The binder covers a patch of β-strands and neighbouring loops on the C2 domain of mouse synaptotagmin-14, where hydrophobic side chains lie beside a cluster of lysines and arginines.

Target sequence: KYGTLDVTFDYDSERQKLLVTVTAVTDIPTYNRTGGNSWQVHLVLLPIKKQRAKTSIQRGPCPVFTETFKFNHVESEMIGNYAVRFRLYGVHRMKKEKIVGEKIFYLTKLNLQGKMSLPV

The binder is a nanobody, and it starts as: QVQLQESGGGLVQAGGSLRLSCAASGTDVSDRDSGWYRQAPGKEREFVATIFLLGSTFYADSVKGRFTISRDNAKNTVYLQMNSLKPEDTAVYYCAVATSPDGDDYYWGQGTQVTVSS

Predicted starting complex, target first:
């Protein structure tokens, strides 16, 4: 476990659009830190990986993003074949990014327009 | 030069099992995504399974619960355990290894035939 990702999903089946709000990451272990305290979350719609998004870089032991991203062409008939991959990146001095955690969220598990906390 | 060598395909009765292996050379599987795709005659290549850099997995709905992807970093090898095989699983199965840790391009293997008879 590399932290807890606080996200909200809002799926519009008529328009085939999925909104994902990345609110914050909490519970980041202190041992993953030695001099940097900057974080970024990357999102990818699976399986094709063509639709990608990334948050701003935020500082702190509990970075707050509160950013919303849109994924298009998410067909409701094919909902069982989609997932969002979240990756938590640590942004260290010298601008080197390191993947710290990841979580795969299958869209069949959506509790329709609900807020959820995902361990990463 | 990167090479991906699949093995373990063959003919099997419906309900049976096969284990595919993909031995990689010239690249490491330990720090990138790897996966399996398949292509039946007259159809486009379709996604089967992925194992991601940190070990999370993702499966096509048609194989979920029956197939398991895994990775042995010491042997630089990716596996696909296929259980409860159905005739519709008949295809050439291709190993794919990402060209970079977070990229969407793949190196591809030559493929191994899996035939499931009823």
């Amino acid at each position: 476990k590399y932290g807890t990702l606080d996200v909200t999903f809002d799926y519009d089946s008529e328009r085939q659009k999925l909104l994902v709000t990345v609110t914050a990451v909490t519970d980041i272990p202190t041992y993953n830190r030695t001099g940097g305290n900057s974080w970024q979350v990357h999102l990818v719609l699976l399986p094709i990986k063509k639709q990608r998004a990334k948050t701003s870089i935020q500082r702190g032991p509990c970075p707050v993003f509160t950013e919303t991203f849109k994924f298009n062409h998410v067909e409701s008939e094919m909902i069982g074949n989609y997932a969002v991959r979240f990756r938590l990146y640590g942004v260290h001095r010298m601008k080197k990014e390191k993947i710290v955690g990841e979580k795969i969220f299958y869209l069949t598990k959506l509790n329709l327009q609900g807020k959820m906390s995902l361990p990463v | 030069q990167v090479q991906l060598q699949e093995s373990g395909g063959g003919l099997v009765q419906a309900g049976g099992s096969l284990r595919l292996s993909c031995a990689a050379s010239g690249t490491d599987v330990s720090d990138r995504d790897s996966g399996w795709y398949r292509q039946a005659p007259g159809k486009e290549r379709e996604f089967v399974a992925t194992i991601f850099l940190l070990g999370s997995t993702f499966y096509a709905d048609s194989v979920k619960g029956r197939f398991t992807i895994s990775r042995d970093n010491a042997k630089n090898t990716v596996y696909l355990q296929m259980n409860s095989l159905k005739p519709e699983d008949t295809a050439v199965y291709y190993c794919a290894v990402a060209t970079s840790p977070d990229g969407d391009d793949y190196y591809w293997g030559q493929g191994t035939q899996v035939t499931v008879s009823s």

All structures and outcomes here come from computer predictions of the interface, with nothing measured at the bench. Residues are numbered sequentially along each chain, without an antibody numbering scheme.

At the start, the nanobody's CDR2 loop covers the hydrophobic area, while its D33, in CDR1, forms salt bridges with target K49, R85 and R87. Each round makes substitutions in the running best nanobody.

## Round 1: L54V

In CDR2, L54 rests against target G101 and E102, with a backbone hydrogen bond to the latter. What does the shorter valine do?

Result: The modelled interface deteriorates. V54 still touches target E102 but loses the hydrogen bond and the G101 contact. Branching so near the backbone may disturb the loop, and leucine stays.

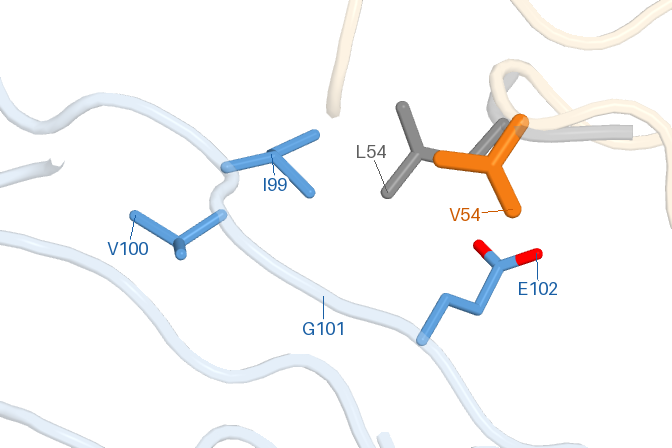
L54V near target I99, V100, G101 and E102, with the old side chain gray, the new one orange and target residues blue. Throughout, dashed lines are the polar contacts of just the one model drawn; the text follows the consensus of the predictions, so the two can differ.

## Round 2: F52Y and D104G

F52 in CDR2 lies against target L46, R85 and I104, while D104 in CDR3 grazes target K49 and R52. How do tyrosine and glycine fare?

Result: The pair is predicted to be damaging and is dropped. Y52 keeps the old contacts and adds target E102, and CDR3 gains backbone hydrogen bonds, although binder S56 leaves target I104. The contacts offer no clear explanation.

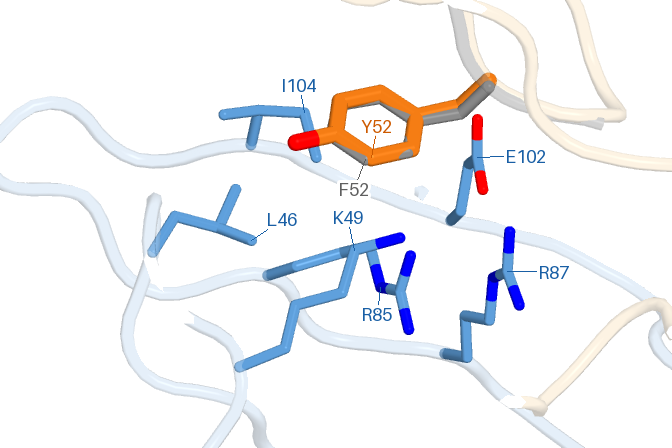
F52Y among target L46, R85, E102 and I104.

## Round 3: L53I and D104P

L53 in CDR2 only brushes target R87, I99 and E102, as D104 does target K49 and R52. What follows from isoleucine and proline here?

Result: The modelled interface improves, and both substitutions enter the running best. I53 keeps the same light contacts, while P104 settles against target K49. Binder P101 and D102 gain backbone hydrogen bonds to target R87 and R52, respectively. Proline may steady CDR3, but neither substitution is tested alone.

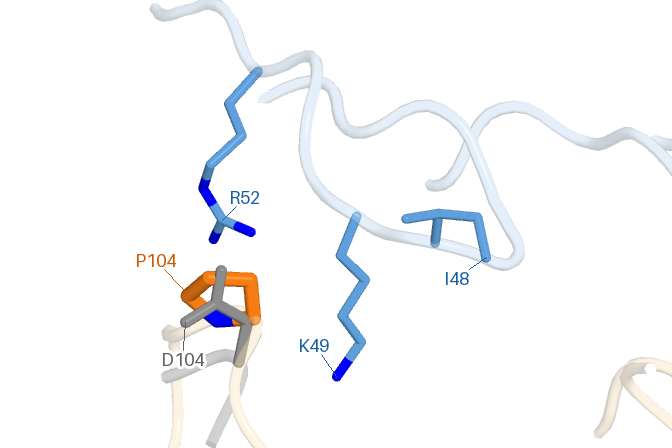
D104P beside target I48, K49 and R52.

## Round 4: L54Y and D102Q

L54 now contacts target I99, G101 and E102. In CDR3, D102 forms salt bridges with target R52, R85 and R87 and a hydrogen bond with Y89. What if they become tyrosine and glutamine?

Result: This is predicted to be severely damaging, so neither is kept. Neutral Q102 loses the salt bridges, and Y54 trades the backbone bond to target E102 for a hydrogen bond to the I99 backbone. Either change could contribute.

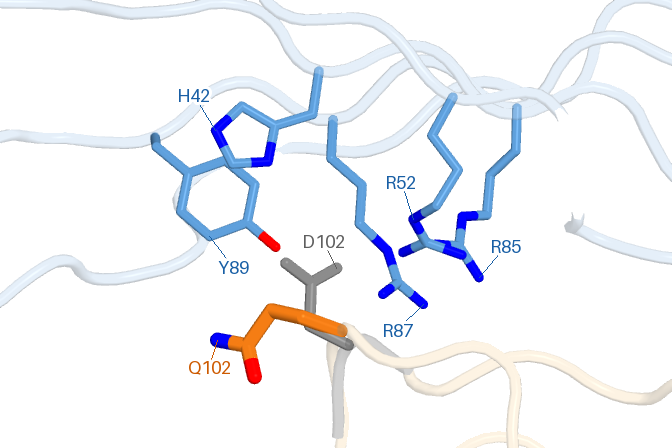
D102Q among target H42, R52, R85, R87 and Y89.

## Round 5: T99P

T99 in CDR3 has no stable contact with the target. Does proline make a difference?

Result: The modelled interface deteriorates, and threonine stays. P99 makes no stable contact either, so the cause may lie in how proline restricts the loop's shape.

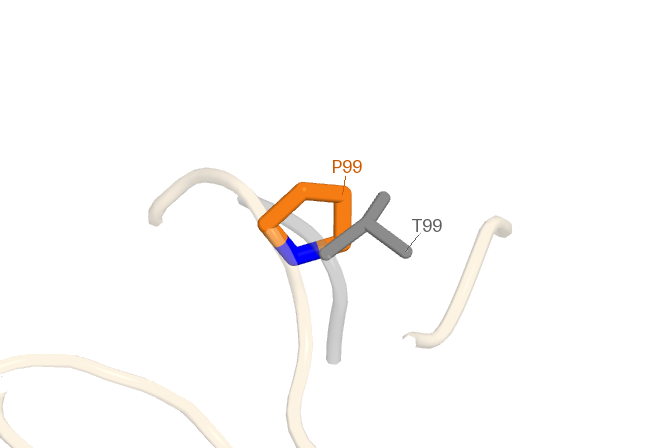
T99P, with no target residue close enough to draw.

## Round 6: Y106D

The binder's Y106, in CDR3, hydrogen-bonds to target K49. What happens with aspartate in its place?

Result: The substitution is predicted to be advantageous and joins the running best. D106 forms a salt bridge with target K49, which gives up its bridge to binder D33. The lysine probably benefits from having an acidic partner to itself, leaving D33 to the target's arginines.

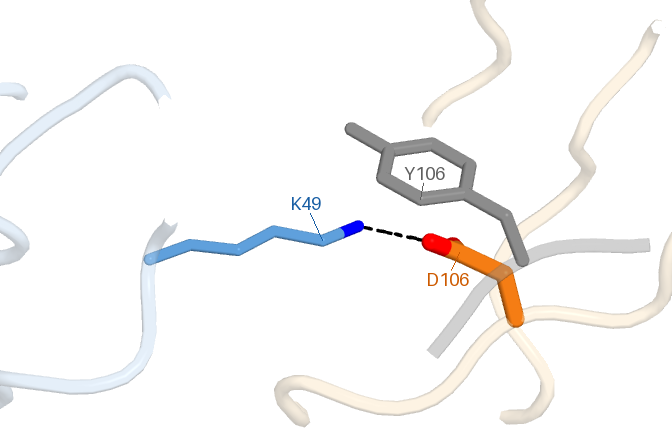
Y106D beside target K49.

## Round 7: L54G and Y59F

L54 lies along target I99, G101 and E102, and Y59, also in CDR2, makes a backbone hydrogen bond to target Y106. How do glycine and phenylalanine compare?

Result: The pair is predicted to be tolerated, with no clear gain, so the running best stands. G54 loses the packing but keeps the backbone bond to target E102, which may matter more. Binder T57 takes over the bond to target Y106.

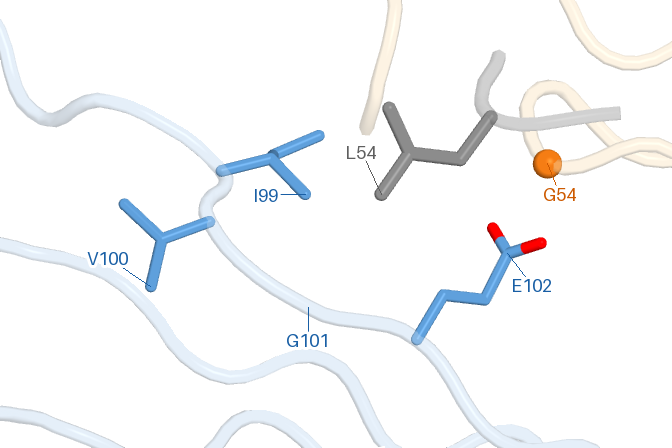
L54G near target I99, V100, G101 and E102.

## Round 8: F52L and F58E

F52 touches target L46, R85 and I104. Its CDR2 neighbour F58 nestles among target L46, P47, Y82, A83, I104 and Y106. What comes of swapping these rings for leucine and glutamate?

Result: The modelled interface deteriorates sharply, and both rings stay. L52 reaches only target E102 and I104, and E58 only target I104 and Y106. Binder framework residue F47 also leaves target P47. Uncovering the hydrophobic patch and placing a charge on it probably both cost something.

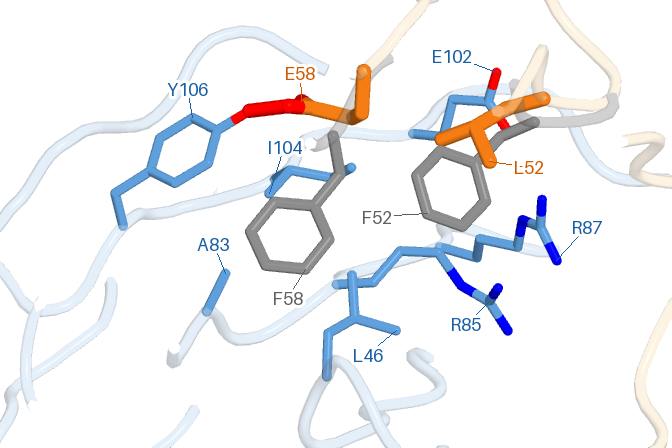
F58E and F52L with target L46, A83, R85, E102, I104 and Y106.

## Round 9: L54D and D106I

L54 sits against target I99, G101 and E102, while D106 pairs with target K49. What if the first becomes acidic and the second hydrophobic?

Result: The combination is predicted to be severely damaging and is discarded. The nanobody cannot be placed reliably, so its new contacts are unknown. Plausibly, D54 repels target E102, and isoleucine cannot supply the salt bridge.

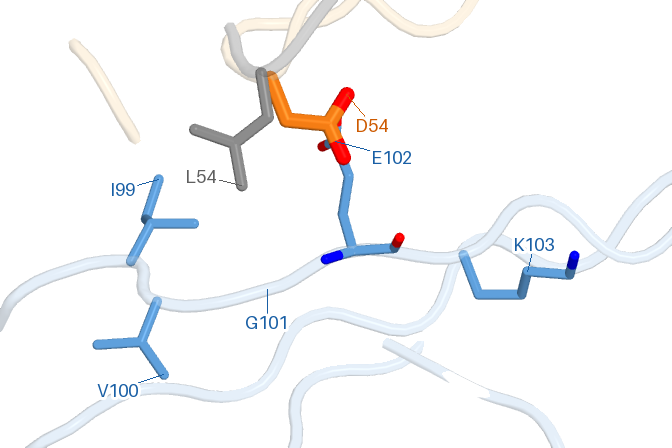
L54D, laid onto the earlier design's pose, near target I99, G101, E102 and K103.

## Round 10: D106S

D106 makes its salt bridge with target K49. How does a small, neutral serine serve there?

Result: The modelled interface deteriorates, so aspartate remains. S106 has no lasting target contact, and target K49 returns to binder D33. This suggests that the charge is what makes D106 useful.

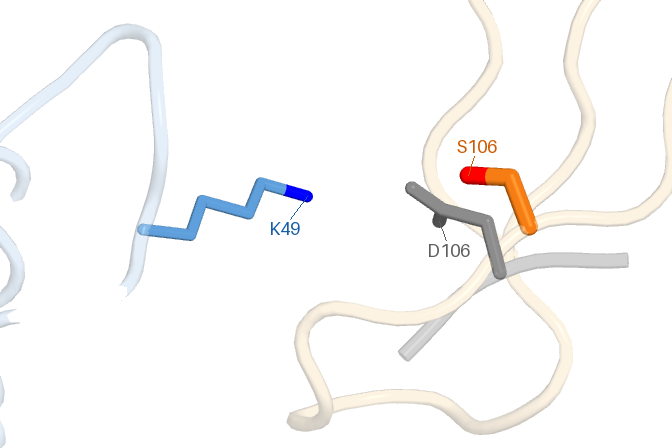
D106S beside target K49.

## Round 11: D102S

In the running best, D102 hydrogen-bonds to target H42 and Y89 and forms salt bridges with R52 and R85. What does serine do here?

Result: The substitution is predicted to be damaging and is left behind. S102 makes only a backbone hydrogen bond to target R52. This basic site appears to favor a carboxylate, consistent with round 4.

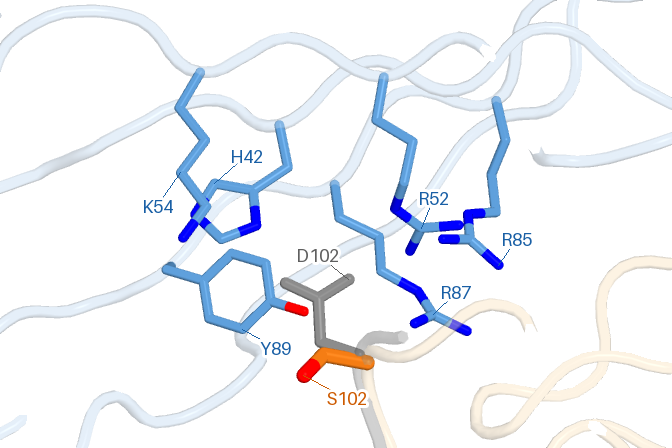
D102S among target H42, R52, R85, R87 and Y89.

## Round 12: I53T

I53 lightly touches target R87, I99 and E102. Does it matter if it becomes the smaller, more polar threonine?

Result: The modelled interface deteriorates, and isoleucine stays. T53 still brushes target R87 and E102 but no longer I99. So small a contact change explains little, though hydrophobic bulk may help here.

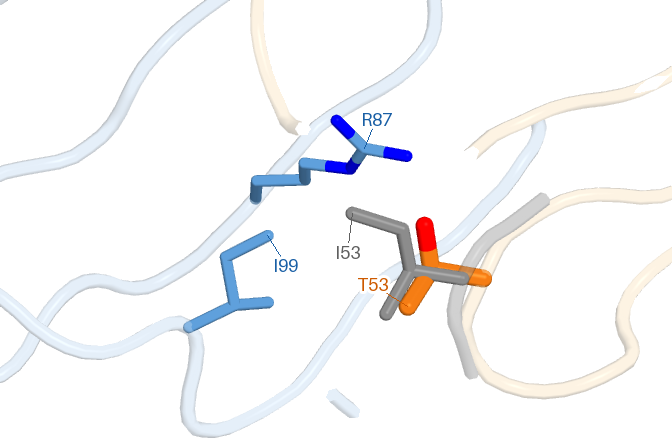
I53T near target R87 and I99.

## Round 13: F58L and P104E

F58 spans the hydrophobic patch around target L46, A83 and I104, while P104 now just skims target K49 and R52. What do leucine and glutamate bring?

Result: Together they are predicted to be severely damaging, and neither is kept. E104 gains a salt bridge with target K50, but L58 loses target Y82, A83 and I104. As in round 8, the missing ring is a likely cause, though losing proline could also matter.

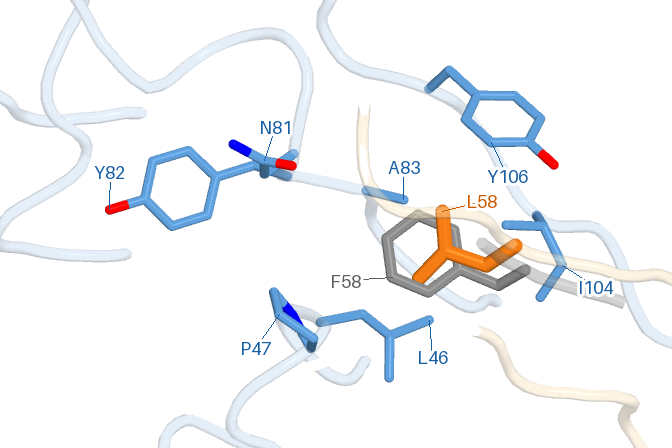
F58L among target L46, P47, Y82, A83, I104 and Y106.

## Round 14: I53T and S56Q

I53 grazes target R87, I99 and E102, and S56, also in CDR2, rests on target E102 and I104. How does threonine at 53 combine with glutamine at 56?

Result: The modelled interface deteriorates steeply, and the pair is dropped. Q56 hydrogen-bonds to the backbone of target E102, but T53 brushes only target R87, and binder L54 loses target I99. The decline exceeds that of I53T alone, suggesting that the longer glutamine unsettles the loop.

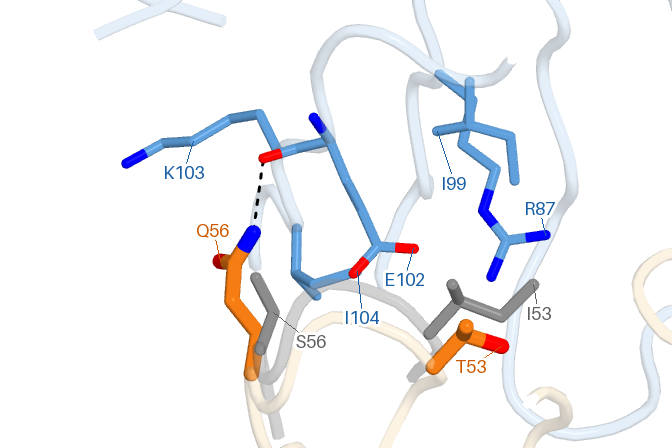
S56Q and I53T with target R87, I99, E102, K103 and I104.

## Round 15: L54M and G55R

L54 contacts target I99, G101 and E102, while the adjacent G55 scarcely reaches target E102. What happens with methionine and arginine?

Result: The modelled interface is essentially unchanged, and the running best stands. M54 keeps the backbone bond to target E102 and extends to target Y2 and V100. R55 hardly engages the target, which may be why its charge has little apparent effect.

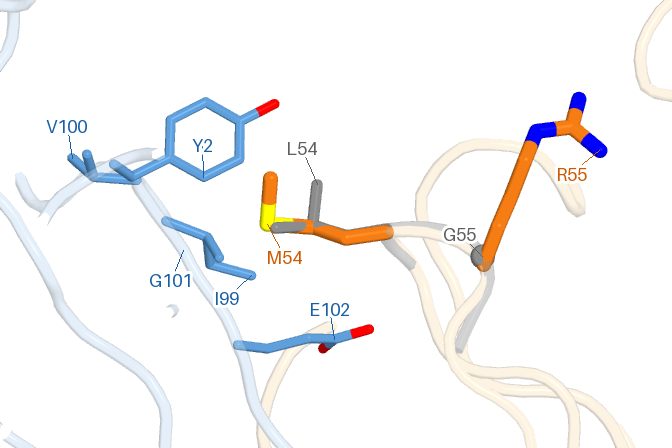
L54M and G55R near target Y2, I99, V100, G101 and E102.

## Round 16: L54M

What does methionine do alone in place of L54, against target I99, G101 and E102?

Result: It is predicted to be tolerated, and is not carried forward. M54 again adds target Y2 and V100 without clear benefit. Outcomes at this position seem to follow the backbone bond to target E102 more than the extent of packing.

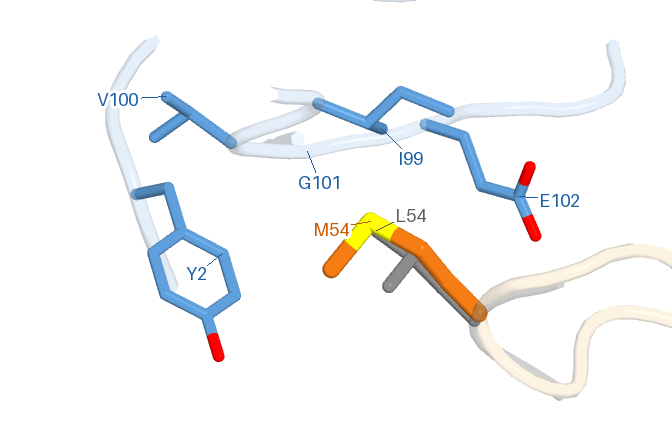
L54M near target Y2, I99, V100, G101 and E102.

## Round 17: G55D

G55 makes only glancing contact with target E102. How does a negative charge fare there?

Result: The modelled interface holds steady, and glycine stays. D55 remains at the fringe of target E102, probably too exposed for its charge to matter.

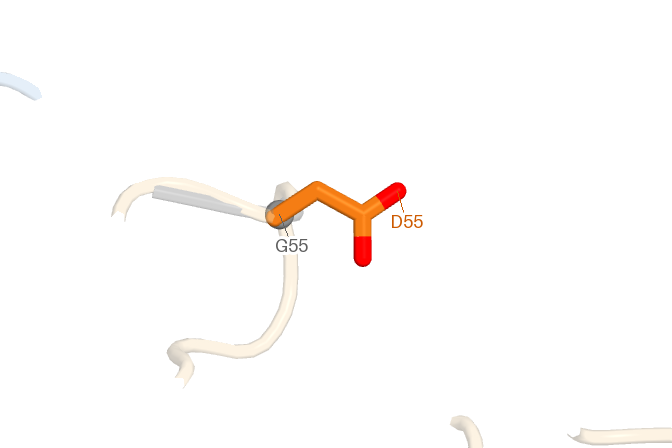
G55D, with no target residue close enough to draw.

## Round 18: Y59F and D106I

Binder Y59 makes a backbone hydrogen bond to target Y106, and binder D106 pairs with target K49. What is the effect of phenylalanine and isoleucine?

Result: The pair is predicted to be damaging and is set aside. F59 keeps the backbone bond, but I106 loses the salt bridge, the likelier cause given round 10. The larger decline in round 9, which shares D106I, hints that L54D carries its own cost.

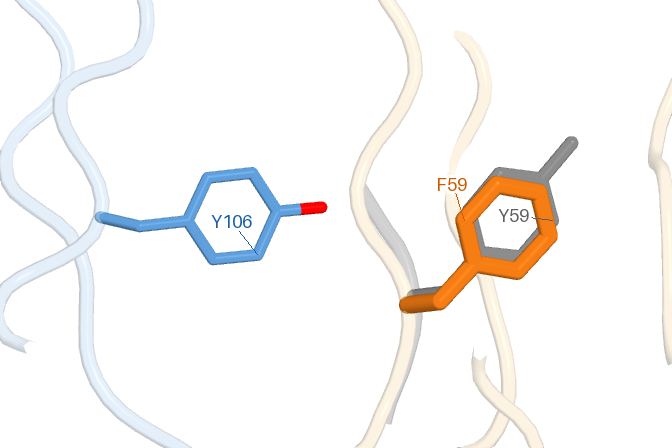
Y59F beside target Y106.

## What this target wants

The best design overall carries L53I, D104P and Y106D. Its modelled interface is greatly improved over the start and is predicted with confidence.

Final sequence: QVQLQESGGGLVQAGGSLRLSCAASGTDVSDRDSGWYRQAPGKEREFVATIFILGSTFYADSVKGRFTISRDNAKNTVYLQMNSLKPEDTAVYYCAVATSPDGPDDYWGQGTQVTVSS

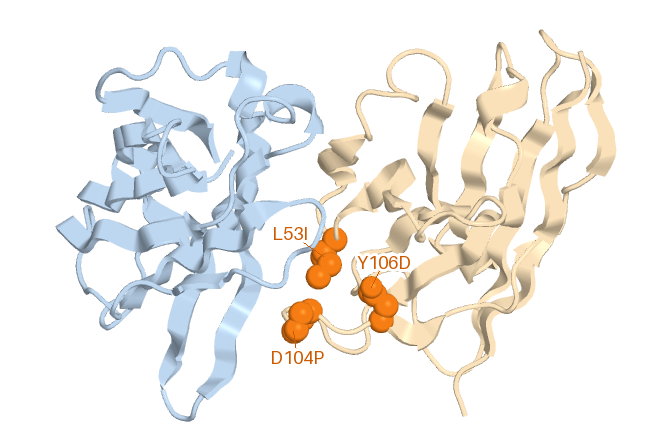
The final complex, with the target pale blue, the binder pale orange and side chains that differ from the start as orange spheres.

The predictions favor a binder that covers the hydrophobic patch around target L46 and I104 with phenylalanines at 52 and 58, although these are only replaced alongside other substitutions. Nearby in CDR2, they favor isoleucine over threonine at 53, probably a small residue at 56, and a residue at 54 that preserves the backbone bond to target E102, such as leucine or methionine. Binder position 55 accepts either charge.

For the basic cluster, they favor well-placed acids: binder D33 against target R85 and R87, binder D102 against target R52 and R85, and binder D106 against target K49. Proline at binder position 104 may help hold CDR3 in place.

The binder changes to avoid, by these predictions, are neutralizing 102 or 106, putting proline at 99 or valine at 54, and probably placing an acid at 54 or removing the ring at 58.